# Mutating a minibinder against a TetR family regulator

The target was a TetR family transcriptional regulator from Bacillaceae.

Target sequence: MRGEDKRELILKSAIKVISEKGISNFSISNICEIANISKGGFMYHFPSKEALLQSLHEFIIKFVKDLVDEELKVRNSYTEAYIYASYTVSKSEEIKAYTSLLNYETEAKELLAVWNNFYIEVLNNLSQELSPEWVSFVDIMVEGLWMKGAYYNDHNLMPAIELLTKLIKMKE

Starting binder sequence: SFVISFFQFRQLMFRAVDIFAEANTVLNDGDDSDERRKDLRRSMRRFRKLLDYLEKNSSKSENSRTVRLFRVFKEILRILLRL

Predicted structure:
């Protein structure tokens, strides 16, 4: 039995519960049902819903970072990789879960620290390639893409990605 | 003077994304009607005017990143309106 595989399965199942059934259905029972595990098996990995929440945010951040790493294999810059990875994020169950969790967790400052560290890393990498104004522009456009993707299932955001990338190349 | 709420900021981002997507489609697609191009240009001019207003009337307490964004968006819209 692979403990790390079970942990990841629980996290993916939690994301699926939130993204498909909504935050009001975010419960240990619903997660266990989707993951096809016992509550004892769940409690072994996550002794509380609060422990799960921290791991969910870390898992979503890793999902985004892994997509950026994949784009870096084929893109010419970190900026381009981040923009194209962010398109894939905008279509994901992970971003839907993220936006729902933010509304659910209004007071969790420690969880916000994990995301702040990620955003600092992104801003530092963008700053090596872009002026501060363009860093701000990319940062906000990506946030807009993520939020719009989370609220709209059938919106084609690729034209916005293509124009953003084109404009950045023109300013370089 | 004022500070933009989170809801207002979100609506600005949605509008910017929508304009960007439409602009790429219209400017790269040769078979779009004159009416669609006119509607897009009108939307871009209105958004640029809104950004001018927001920049001009922002309070000192407004986030400097947000004010800088208004300036960058205005520049991008100026470029797109010339195409």
């Amino acid at each position: 039995m692979r403990g790390e595989d079970k942990r990841e399965l629980i996290l993916k199942s939690a994301i699926k519960v939130i993204s498909e059934k909504g935050i009001s259905n975010f419960s240990i029972s619903n997660i266990c049902e989707i993951a096809n595990i016992s509550k004892g098996g769940f409690m072994y990995h996550f002794p509380s819903k609060e422990a799960l929440l921290q791991s969910l945010h870390e898992f979503i951040i890793k999902f985004v970072k892994d997509l950026v790493d994949e784009e870096l294999k084929v893109r010419n810059s970190y900026t381009e990789a981040y923009i194209y990875a962010s398109y894939t994020v905008s279509k994901s169950e992970e971003i839907k879960a993220y936006t729902s969790l933010l509304n659910y967790e209004t007071e969790a400052k420690e969880l916000l620290a994990v995301w702040n560290n990620f955003y600092i890393e992104v801003l530092n990498n963008l700053s090596q390639e872009l002026s501060p104004e363009w860093v701000s522009f990319v940062d906000i456009m990506v946030e807009g893409l993520w939020m719009k993707g989370a609220y709209y299932n059938d919106h084609n955001l690729m034209p916005a990605i293509e124009l953003l990338t084109k404009l950045i190349k023109m300013k370089e | 003077s004022f500070v933009i709420s989170f809801f207002q900021f979100r609506q600005l981002m949605f509008r910017a994304v929508d304009i960007f997507a439409e602009a790429n489609t219209v400017l790269n697609d040769g078979d779009d009607s004159d009416e669609r191009r006119k509607d897009l240009r009108r939307s871009m001019r209105r958004f640029r005017k809104l950004l001018d207003y927001l920049e001009k009337n922002s309070s000192k307490s407004e986030n400097s990143r947000t004010v800088r964004l208004f300036r960058v968006f205005k520049e991008i819209l100026r470029i797109l309106l010339r195409l």

All structures and binding effects here are model predictions, and experiments might show something different.

## N24Q and R68E

In the binder's first helix, N24 lay against target P159 and L163 and hydrogen-bonded to E162. In its third helix, R68 touched target E133. The double mutant outperformed the starting design in silico and became the template for subsequent variants.

Q24 kept the same neighbors, but its hydrogen bond went to target K166, while E68 rested on S136. Glutamine's longer reach may have suited this site, though neither mutation was tested alone.

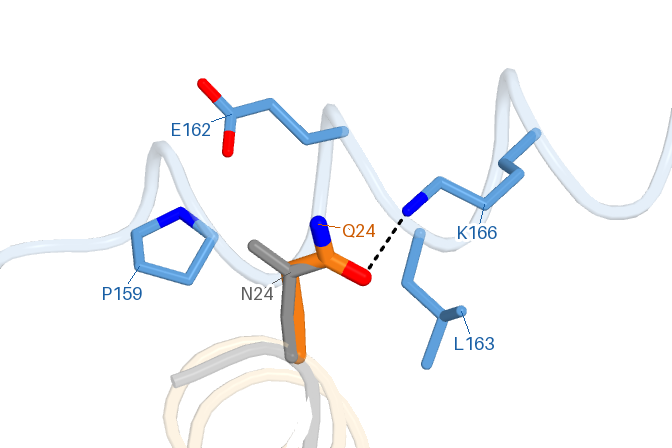
N24Q beside target P159, E162, L163 and K166, with the old side chain gray, the new one orange and target residues blue. Each close-up shows one of several predicted models, with close polar atoms joined by dashes; the description keeps to bonds found in a majority of the models.

## R10W and M13W

In the template's first helix, R10 hydrogen-bonded to target Y151, and M13 lay over E143 and G144. Two tryptophans here were predicted to impair binding, so the template stayed.

W10 traded Y151 for target E143, G144 and M147. W13 spread across I140, M141, G144 and L145 and hydrogen-bonded to the I140 backbone. However, binder V17 lost target G144 and K148, suggesting that the bulky rings displaced existing packing.

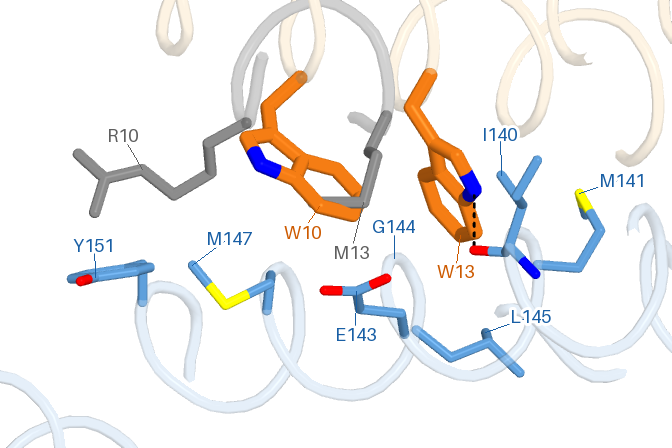
M13W and R10W with target I140, M141, E143, G144, L145, M147 and Y151.

## L80A

L80, near the end of the binder's third helix, touched target L163. Shortening it to alanine was predicted to be highly damaging, and leucine was retained.

The variant could not be placed reliably on the target. Alanine's methyl group was probably too small to cover this hydrophobic patch.

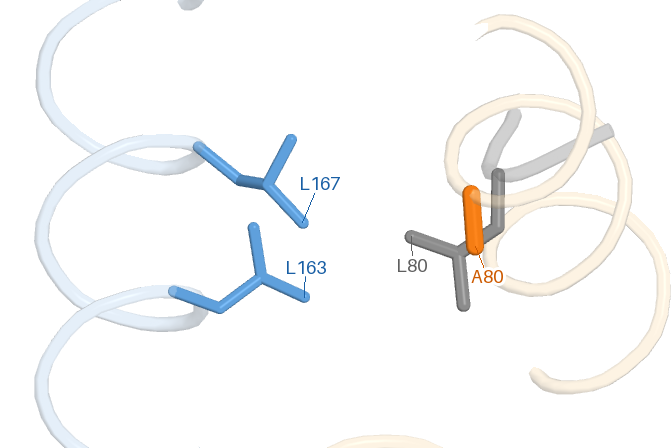
L80A with target L163 and L167.

## A21V and L80E

Binder A21, in the first helix, grazed target P159 and A160, while L80 sat against L163. This variant underperformed the template by a wide margin in silico and was dropped.

No dependable binding mode emerged. Placing a charge against leucine is usually costly, and L80A had already shown this position to be sensitive, but crowding by valine could also have contributed.

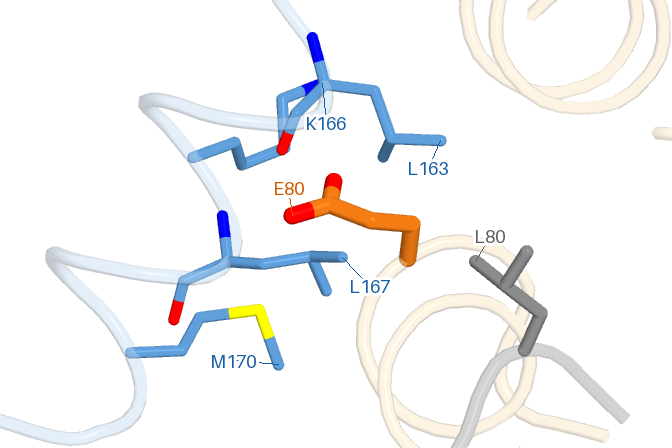
L80E, with the variant laid onto the template's pose, near target L163, K166, L167 and M170.

## R10K and F20Y

Binder R10 supplied the hydrogen bond to target Y151. Farther along the same helix, F20 nestled among target F137, M141, A160, L163, L164 and L167. The pair was expected to hurt binding severely and was not kept.

The complex became too uncertain to assign contacts. Tyrosine may have forced a hydroxyl into a nonpolar pocket, or lysine may have failed to replace arginine's hydrogen bond.

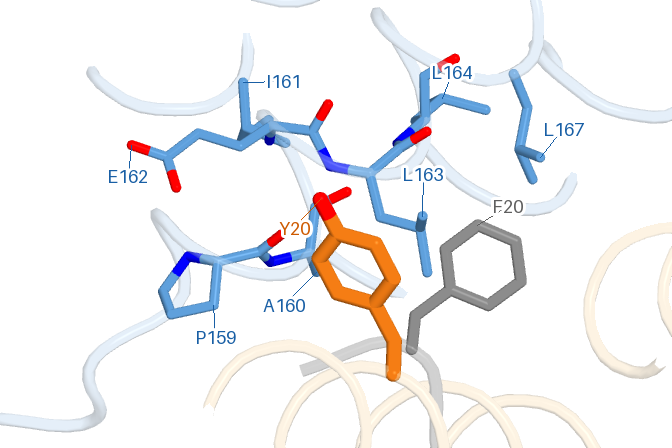
F20Y, with the variant superimposed on the template's pose, near target P159, A160, I161, E162, L163, L164 and L167.

## F20M

Next, binder F20 alone was changed, in the same hydrophobic pocket between target F137, M141 and L163. Methionine was predicted to improve binding greatly, and this variant became the template.

M20 kept the pocket contacts except F137. Binder A21 settled onto target A160, V72 onto S136 and I76 onto M141, although L69 slipped off I140. A flexible, unbranched side chain probably let the helices seat more comfortably than the rigid ring had.

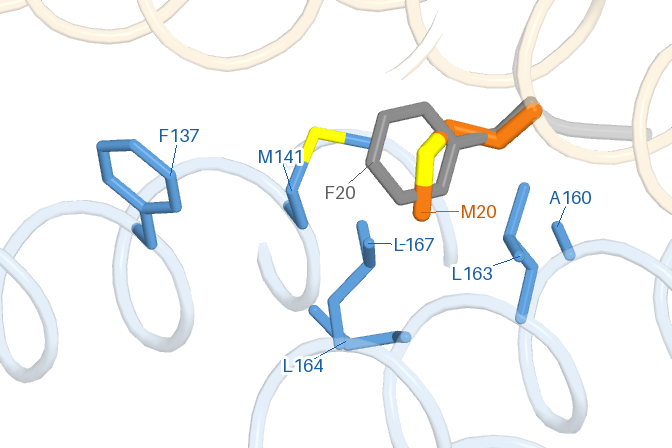
F20M among target F137, M141, A160, L163, L164 and L167.

## M13N and D18Y

Binder M13 covered target E143 and G144, and D18 formed a salt bridge with target K148. Together, these mutations were predicted to be very harmful and were discarded.

There was no trustworthy pose to inspect. Asparagine offers less hydrophobic surface than methionine, and tyrosine cannot form a salt bridge, so either loss might have been responsible.

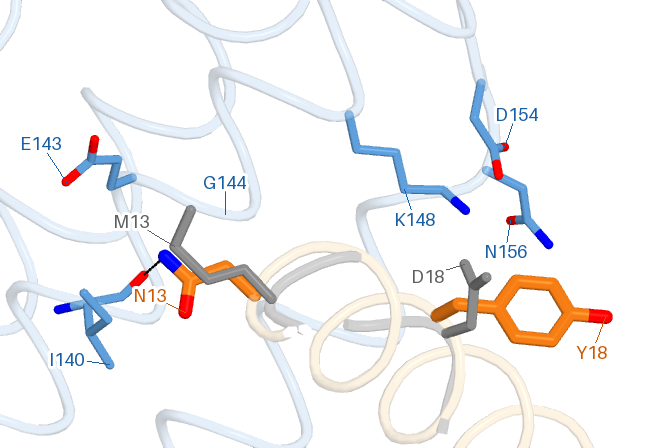
M13N and D18Y with target I140, E143, G144, K148, D154 and N156.

## L69M and I76V

In the binder's third helix, L69 only brushed target I140, while I76 contacted F137 and M141. The combination was predicted to be advantageous and entered the template.

M69 reached I140, and the smaller V76 lay against W134 and F137. Binder M20 also regained target F137, and V17 picked up M141. Lengthening one side chain while trimming another may have improved the fit, but their contributions were not separated.

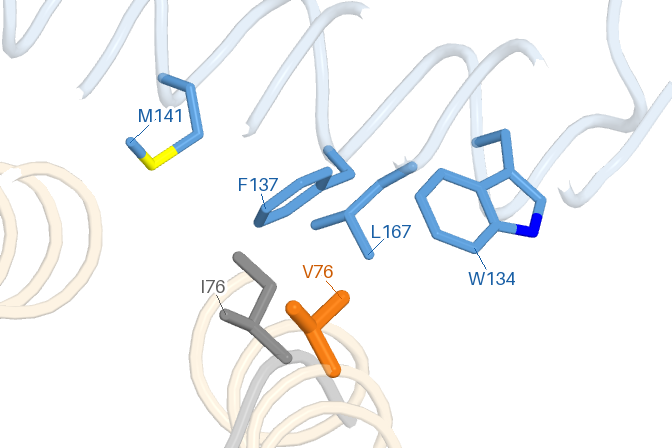
I76V with target W134, F137, M141 and L167.

## M13L and A23K

Binder M13 now spanned target I140, E143 and G144, whereas A23, also in the first helix, scarcely reached L163. The variant underperformed in silico, leaving the template unchanged.

K23 leaned on L163, but L13 no longer touched I140, and binder V17 lost target M141. Branched leucine may have followed this surface less well than methionine, although lysine beside a hydrophobic residue could also have been unfavorable.

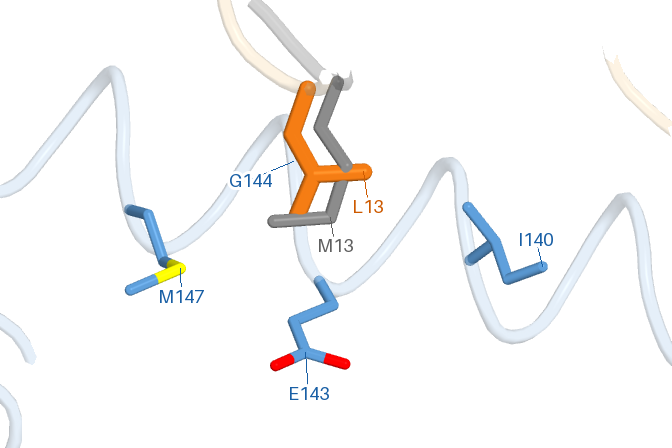
M13L with target I140, E143, G144 and M147.

## A21S

Binder A21 rested on target A160. Serine was predicted to be tolerated, with no clear gain, so alanine stayed.

S21 only skimmed target N156, P159 and A160, and binder V17 lost M141. Serine's similar size probably explained why the change mattered so little.

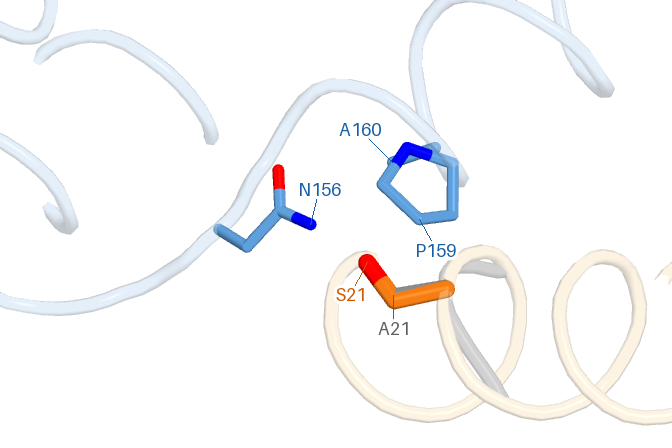
A21S with target N156, P159 and A160.

## A23I and F73K

Binder A23 lay just within reach of target L163, and F73, in the third helix, covered F137, I140 and M141. This pair was predicted to impair binding sharply and was set aside.

I23 gained packing against L163, but K73 had no stable target partner, and binder M13 lost target E143 and G144. A charge facing the hydrophobic patch was a plausible cause, though the effect of isoleucine was not isolated.

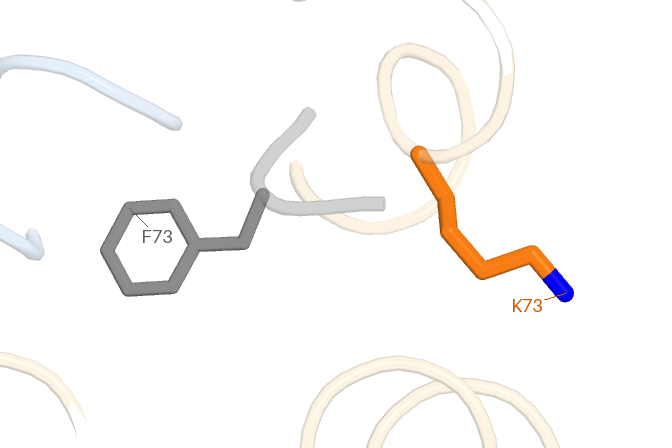
F73K, with the old binder laid onto the new pose and no target residue close enough to draw.

## R15I

R15, in the binder's first helix, made no lasting contact with the target. Isoleucine was predicted to be harmless but offered no advantage and was not adopted.

I15 likewise found no partner, consistent with a position outside the interface.

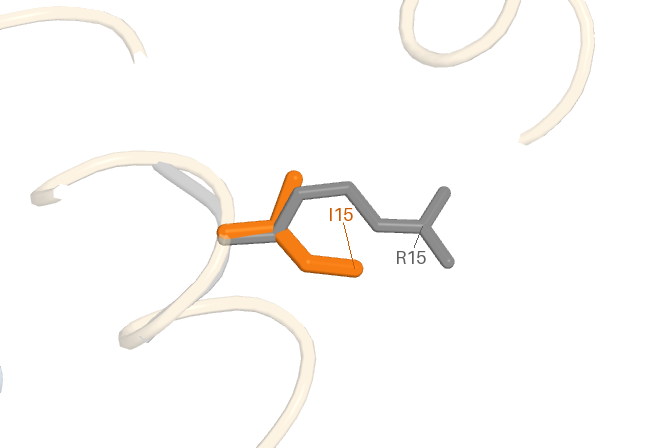
R15I, with no target residue near enough to be shown.

## D18Q and L83F

Binder D18 paired with target K148, while L83, at the binder's C-terminus, glanced off M170. In silico, the variant underperformed badly, and the template stood.

F83 lay against M170, but Q18 made no persistent contact, and binder L80 lost its packing on target L167. Removing the salt bridge may have been costly, as also suspected for D18Y, or the terminal ring may have disturbed L80.

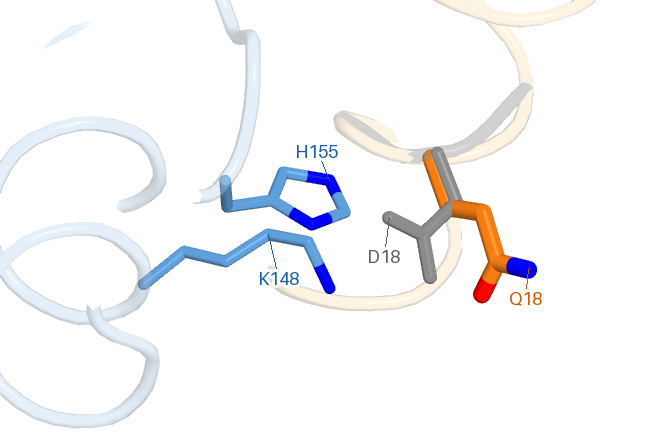
D18Q with target K148 and H155.

## A16M and E75M

In the binder's first helix, A16 hardly touched target M141; in its third, E75 had no regular target contact. The two methionines were predicted to be helpful and were carried forward.

M16 extended to target F137 and M141, and M75 to E133 and W134. Both added packing at underused positions, and removing a negative charge near E133 may also have helped. Neither could be credited alone.

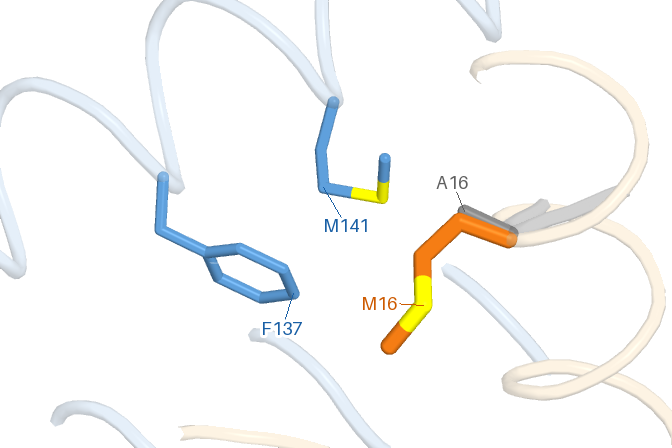
A16M with target F137 and M141.

## F73H

Binder F73 still contacted target F137, I140 and M141. Histidine was expected neither to help nor to hurt appreciably, so phenylalanine remained.

H73 kept only F137, while binder V72 gained target S136. Unlike lysine, histidine preserved a flat, largely uncharged ring, which may have sufficed now that binder M16 also covered F137 and M141.

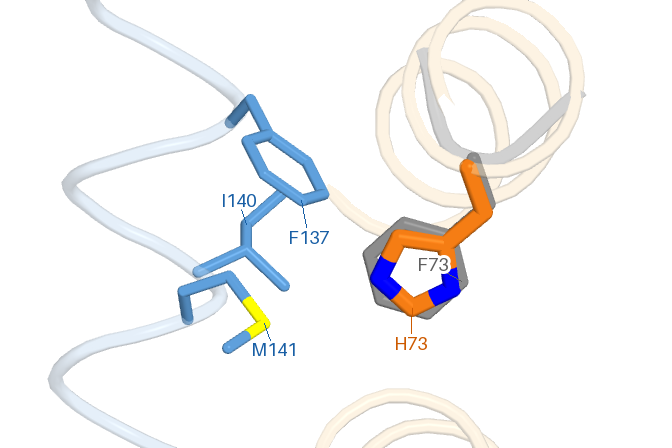
F73H with target F137, I140 and M141.

## N28D

Binder N28, late in the first helix, lay at the fringe of target E162 and K166. Aspartate was predicted to be tolerated without benefit and was not taken up.

D28 sat close to the like-charged E162. Solvent exposure or the nearby K166 may have softened the repulsion.

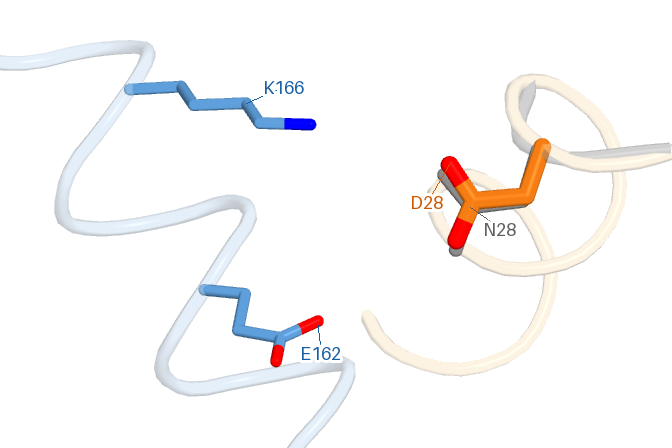
N28D with target E162 and K166.

## What the predictions favored

The best design carried A16M, F20M, N24Q, R68E, L69M, E75M and I76V. It far outperformed the starting binder in silico, with a confidently predicted interface.

Final binder sequence: SFVISFFQFRQLMFRMVDIMAEAQTVLNDGDDSDERRKDLRRSMRRFRKLLDYLEKNSSKSENSRTVEMFRVFKMVLRILLRL

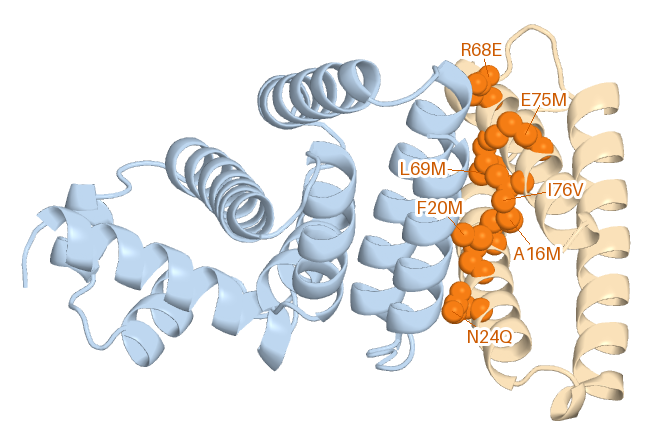
The final complex, with the target pale blue, the binder pale orange and side chains that differ from the start as orange spheres.

The predictions favored nonpolar side chains from the binder's first and third helices against target W134, F137, I140, M141, L163, L164 and L167. The clearest single-mutation evidence supported flexible methionine at binder position 20 and leucine rather than alanine at 80. Paired mutations supported methionines at 16, 69 and 75 and valine at 76. Binder M13 and V17 covered target G144, and position 73 accepted either phenylalanine or histidine.

Around this core, the favored design made polar contacts from binder R10 to target Y151, D18 to K148, Q24 to K166, E68 to S136, and R65 to D139 and E143. Binder positions 15, 21 and 28 tolerated the substitutions tested singly.

The models argued against shrinking L80. More tentatively, because these changes came in pairs, they disfavored charges at binder positions 73 and 80, tyrosine at 20, larger residues at 23, and replacing R10, M13 or D18.